The target is a DUF7673 domain-containing protein from Comamonadaceae.

Target sequence: MTAPTATEKTARTLGDPIEALVHFFILATTESHSGARVAARLLLGLYNGDRFEFDLTDLRLLDASNLRRALALLEFDARAQMEVHAWLNHIYSRSDFGMRFEHMAHKWDLKGKCRRAALDKVPTVRFGGYLVEATPCA

Starting nanobody, numbered sequentially along the chain: QVQLVESGGGMVQPGGSLRLSCAASGFIFRFVDMSWVRRAPGKGPEWVSTISYDGGTTNYADSVKGRFTISRDNAKNTLYLQMNSLKPEDTALYYCAAIDPTGELEHWGQGTQVTVSS

Modelled complex:
């Protein structure tokens, strides 16, 4: 028998950009160490690069698996079908991840380009009704 | 609409086994980490076990390690808990839960009752 097929190689989870997005969002929202800060900065840069700068040398702070995730996500987002927060809305069946990204920026004190007043509460209905997204900072 | 429906509970003697199932719908199950949580009579909720979205990482409460096994079938959108060597202190209402990074998890059904009695 010859070597395993390419299909077996593509079954690995590392390098899946959607997995990378979910992983980094969880890291950025649940942890408070430097790696979590890098994840938050990366996600916010993808969310809105005009408002949130990302220092490319911060990639040096990631371990090997998270560096691979970051590269997969960057490659994927360069050809994006949806915004990163829209993908999370789809995965979790919600509509409030735009607001959750704004709260992430607040958590990490990355609000230099976003005014605190723009974090006004958005009425949120968990599994129905209408959602009104907060306007991002100017 | 997110739904999580637990099943497979019942009455069993100490030392017995049960397998719980959780049917999930309304979200993209294969990308979502999952947990089992239990609530004993008169007690608050207790975390039992967690499995990563791809099944590659599992974690267990000390009280169940070596006896319980969490697993998932992403093709069937189903979460499982195999419970062996059951003890009376495992008696509880068992819920499955999706791990939401916002920390807001709700029980989507009534759970499934596990009763271990001598």

Nothing here is measured in a lab: every structure and every outcome is a computational prediction.

After F31->Y, the binder is predicted to hold the target more tightly than the starting sequence does. In CDR1, F31 rests against target I18 and I91. Tyrosine keeps both contacts, reaches target D16 and E19, and hydrogen bonds to D16. A ring tipped with a hydroxyl seems to suit this hydrophobic patch with its acidic edge, even though the binder moves and its D100 loses a salt bridge to target R94. This design becomes the parent sequence, the best so far and the base for further swaps.

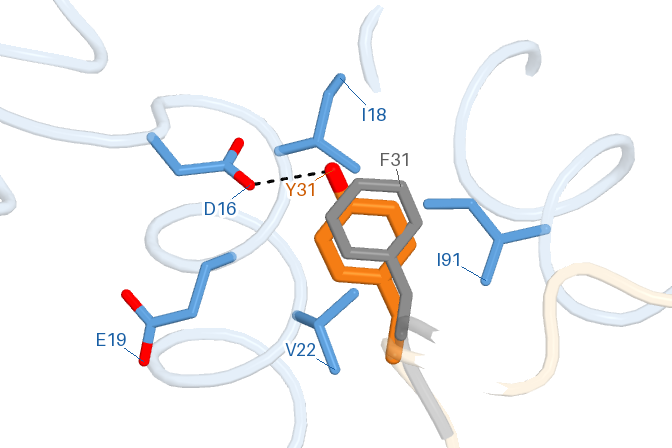
F31->Y beside target D16, I18, E19, V22 and I91, with the old side chain gray, the new one orange and target residues blue. Only one of the repeated predictions is pictured each time, with dashes for its possible hydrogen bonds; the text follows the consensus of the predictions, so the two can differ.

The V32->G/D33->Y design is a far worse predicted binder than the parent sequence. Both positions are in CDR1, where V32 lies against target Y92 and D33 grazes target I26. Glycine removes a hydrophobic side chain and may loosen the loop, but no reliable complex emerges, and the two swaps cannot be separated.

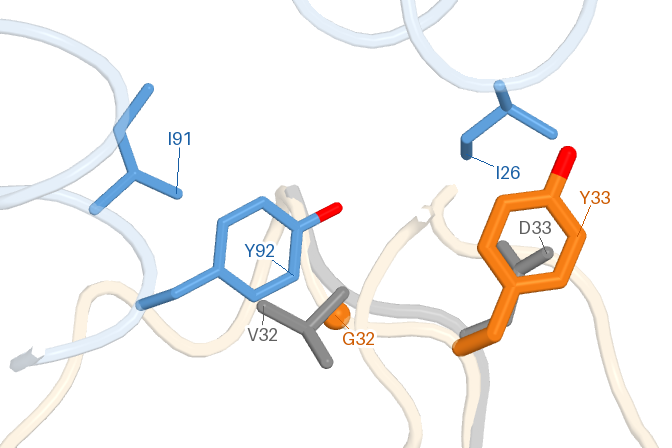
V32->G/D33->Y laid onto the parent's pose, near target I26, I91 and Y92.

With V32->F/D100->A/P101->V, predicted binding suffers badly. In the parent, V32 touches target Y92, while in CDR3, D100 forms a salt bridge with target R100. Binder P101 nestles among target F25, Y92 and F97, and its backbone hydrogen bonds to T29. The variant cannot be placed with confidence, plausibly because it removes a charge and reshapes two hydrophobic contacts at once.

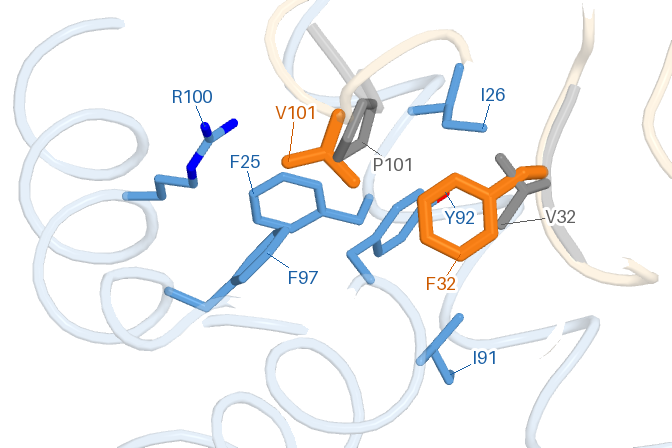
V32->F and P101->V on the parent's pose, with target F25, I26, Y92, F97 and R100.

Compared with the parent sequence, F27->Y/I28->F/Y31->V in CDR1 produces much looser computed binding. Binder F27 only brushes target I91, Y92 and S93, whereas I28 holds I91 through packing and a backbone-to-backbone hydrogen bond. Valine at 31 cannot supply tyrosine's bond to target D16. That is a possible cause, but there are three swaps and no dependable structure to inspect.

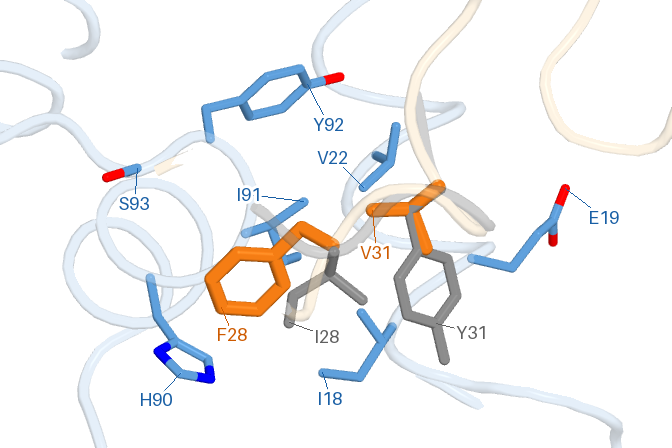
I28->F and Y31->V on the parent's pose, near target I18, E19, H90 and I91.

With F27->Y/I28->Y/D33->Y in place, the binder roughly matches the parent sequence in predicted binding. Y27 makes no lasting contact, Y28 trades the backbone bond with target I91 for a hydrogen bond to H90 while touching both, and Y33 meets target I26 and F127. As the binder shifts, its Y31 gains packing and a backbone bond with target Y92. However, the bonds to target R100 and T29 disappear, and binder D54 approaches the similarly charged target E19. Gains and losses appear to cancel, and the parent stays. Since Y27 and Y33 are tolerated here, suspicion for the earlier drops falls more on the swaps that accompanied them.

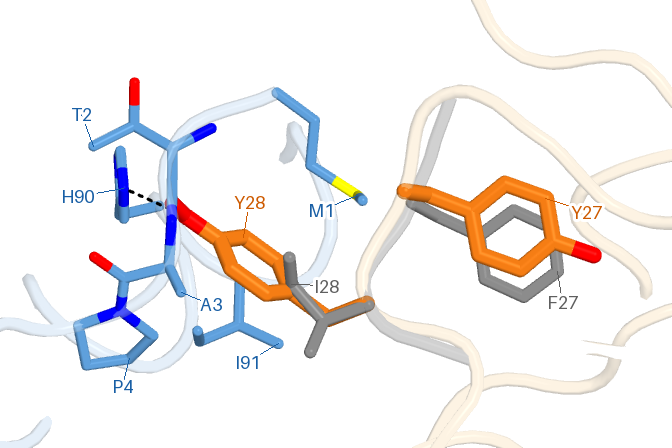
F27->Y and I28->Y, with the parent laid onto the new pose, near target H90, I91 and M1 to P4.

After Y31->K, the binder is expected to grip far more loosely than the parent sequence does. Lysine could in principle pair with target D16 or E19, yet no convincing pose results. The likely problem is losing the ring that covers target I18 and I91.

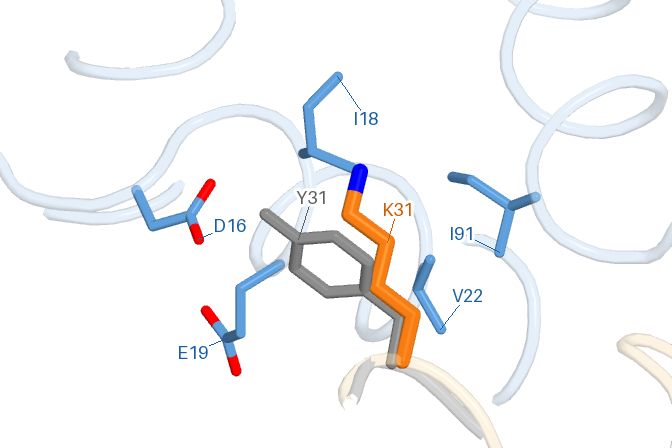
Y31->K on the parent's pose, among target D16, I18, E19, V22 and I91.

The E104->N design is about as good a predicted binder as the parent sequence. This CDR3 glutamate has no consistent partner, and asparagine only skims target R100, T124 and L131. Little changes at the interface, and the swap is not kept.

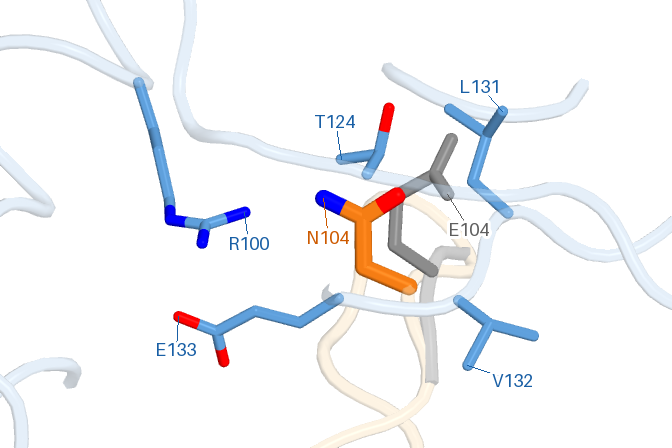
E104->N, with the parent laid onto the new pose, near target R100, T124 and L131.

With I28->Y/Y31->I, modelled binding falls sharply. The swaps alter two CDR1 residues that touch target I91 and remove the hydroxyl that bonds to target D16. There is no trustworthy pose, but Y28 has already been tolerated in another combination, which points toward position 31.

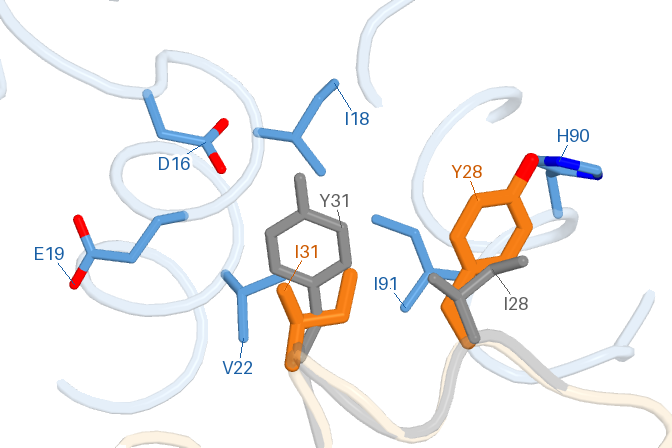
I28->Y/Y31->I on the parent's pose, near target D16, I18, H90 and I91.

On its own, Y31->I produces far looser predicted binding than the parent sequence. Again the binder finds no reliable placement, so this swap is enough to cause a drop like the previous one. Hydrophobicity alone apparently cannot replace tyrosine's flat ring against target I18 and I91 or its reach to D16.

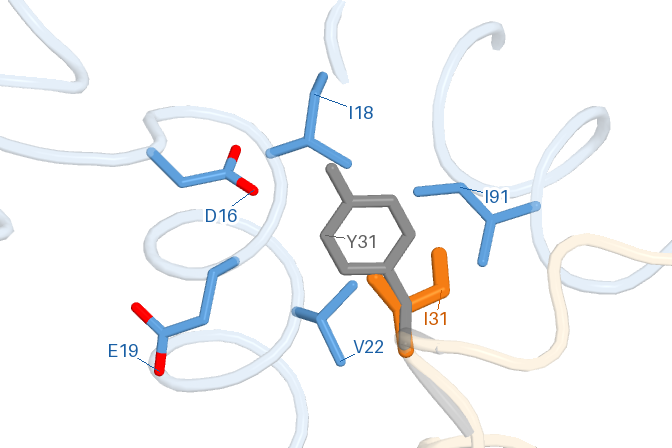
Y31->I on the parent's pose, among target D16, I18, E19, V22 and I91.

With Y31->H in place, the binder is predicted to underperform the parent sequence. Histidine still touches target I18 and E19, and hydrogen bonds to E19, but loses D16 and I91. The binder also shifts, breaking the bonds from its Y53 to target E19 and from its P101 to target T29. The penalty is milder than with lysine or isoleucine, suggesting that a smaller aromatic ring does part of the job.

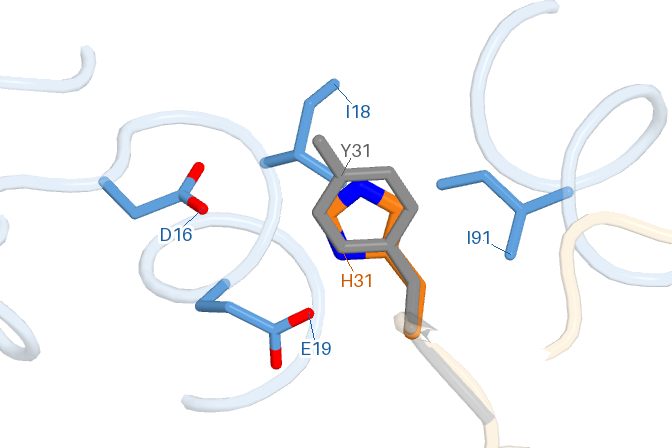
Y31->H, with the parent laid onto the new pose, beside target D16, I18, E19 and I91.

After T102->E/L105->P/E106->D in CDR3, the modelled binder holds on more tightly than the parent sequence does. Where T102 made only glancing contacts, E102 leans on target T29 and forms a salt bridge with target R100. P105 meets target F127, whereas leucine had no regular partner, and D106 keeps the salt bridge to target R94 while adding packing. The pose adjusts, bringing binder Y31 onto target V22 and binder Y53 onto target I26. Any of these changes could contribute, and all three swaps enter the parent sequence.

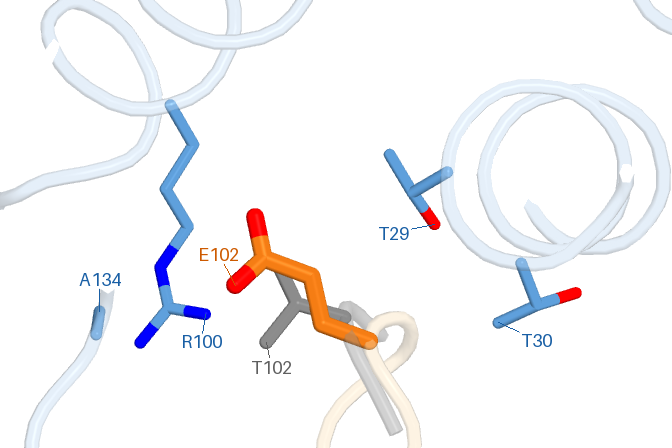
T102->E, with the previous parent laid onto the new pose, near target T29, T30 and R100.

The D33->H/E104->N design is a better predicted binder than the parent sequence. Histidine settles against target I26, which aspartate hardly reached, while position 104 gives up a contact with target V132. A ring is plausibly a better neighbour for isoleucine than a carboxylate is. E104->N was neutral before, which hints that H33 matters more, although that was in a different parent. Both swaps are kept.

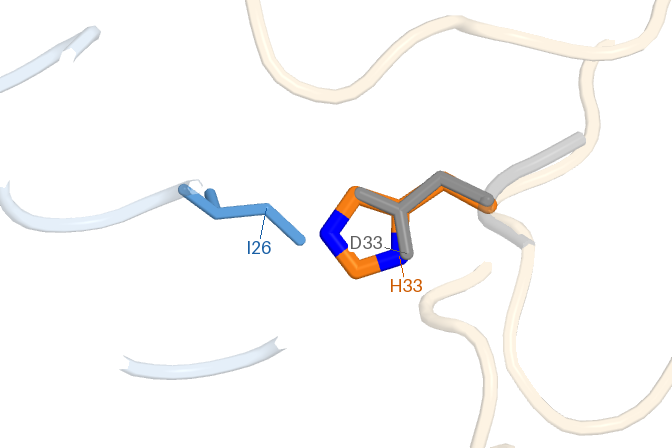
D33->H next to target I26.

With V32->L/D106->W, computed binding suffers heavily. L32 still touches target Y92, and W106 exchanges the salt bridge with target R94 for packing against Y92 and a bond to its backbone. In the shifted pose, binder I28 loses its hold on target I91, P101 loses its bond to target T29, and D54 nears the acidic target E19. New contacts from binder Y31 and W108 do not compensate. Two larger side chains may be crowding target Y92, though neither is tested alone.

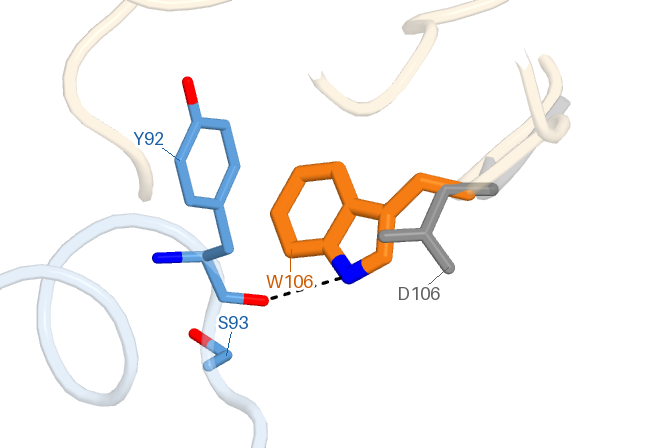
D106->W, with the parent laid onto the new pose, beside target Y92 and S93.

Relative to the parent sequence, I99->L/D106->A in CDR3 produces tighter predicted binding. Position 99 just grazes target Y92 either way, and A106 gives up the salt bridge to target R94, so the local contacts do not explain the gain. It may come from repositioning: binder D100 now packs against target R100, and binder H107 bonds to the backbone of target Y92. Meanwhile, P101 loses its bond to target T29 and E102 its salt bridge to target R100. Both swaps carry forward.

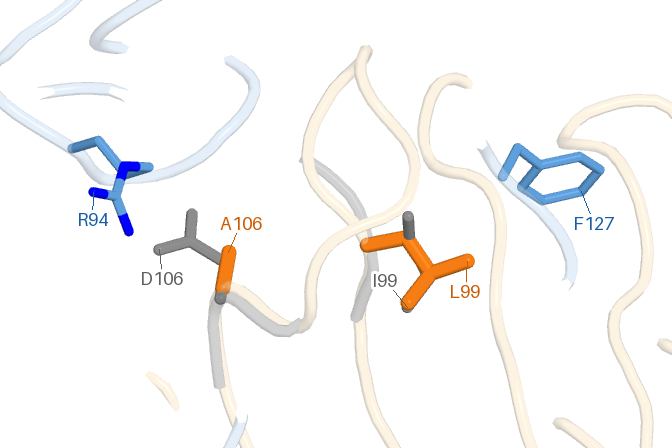
I99->L/D106->A, with the previous parent laid onto the new pose, near target R94 and F127.

With T50->I in place, the binder is predicted to do about as well as the parent sequence. The pose moves, but neither side chain at this CDR2 position consistently reaches the target, and the parent is retained.

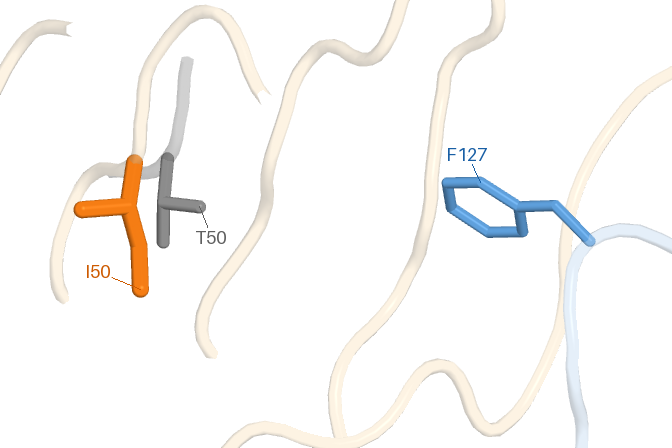
T50->I shown with target F127.

The best design overall carries F31->Y/D33->H/I99->L/T102->E/E104->N/L105->P/E106->A. It is predicted to bind far better than the start, with a confidently modelled interface.

Final sequence: QVQLVESGGGMVQPGGSLRLSCAASGFIFRYVHMSWVRRAPGKGPEWVSTISYDGGTTNYADSVKGRFTISRDNAKNTLYLQMNSLKPEDTALYYCAALDPEGNPAHWGQGTQVTVSS

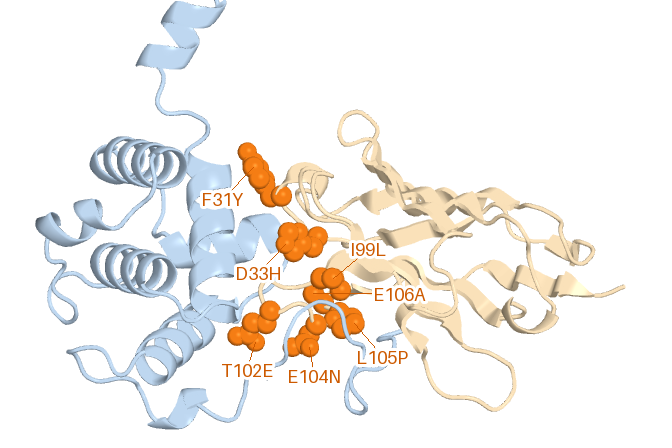
The whole final complex, with the target pale blue, the binder pale orange and side chains that differ from the start as orange spheres.

For this target, the predictions favor covering its hydrophobic helical surface while hydrogen bonding to the acidic residues alongside. The clearest preference is tyrosine at binder position 31, with its ring on target I18, V22 and I91 and a bond to D16. Binder Y53 in CDR2 works similarly, touching target V22 and I26 and bonding to E19. Moderately sized side chains fill in around them: I28 on target I91, V32 on Y92, H33 on I26, and P101 among F25, I26, Y92 and F97.

The favored design also keeps an acid at binder 100 for target R100, and hydrogen bonds involving backbone atoms link binder G26, I28 and H107 to target S93, I91 and Y92, respectively. Framework P45 and CDR3 N104 add contacts with target Y130 and V125, while a salt bridge to target R94 looks dispensable. The predictions argue against lysine, isoleucine or histidine at 31. With less certainty, because those swaps came in groups, they also discourage resizing V32, replacing D100 and P101, or putting a bulky residue at 106.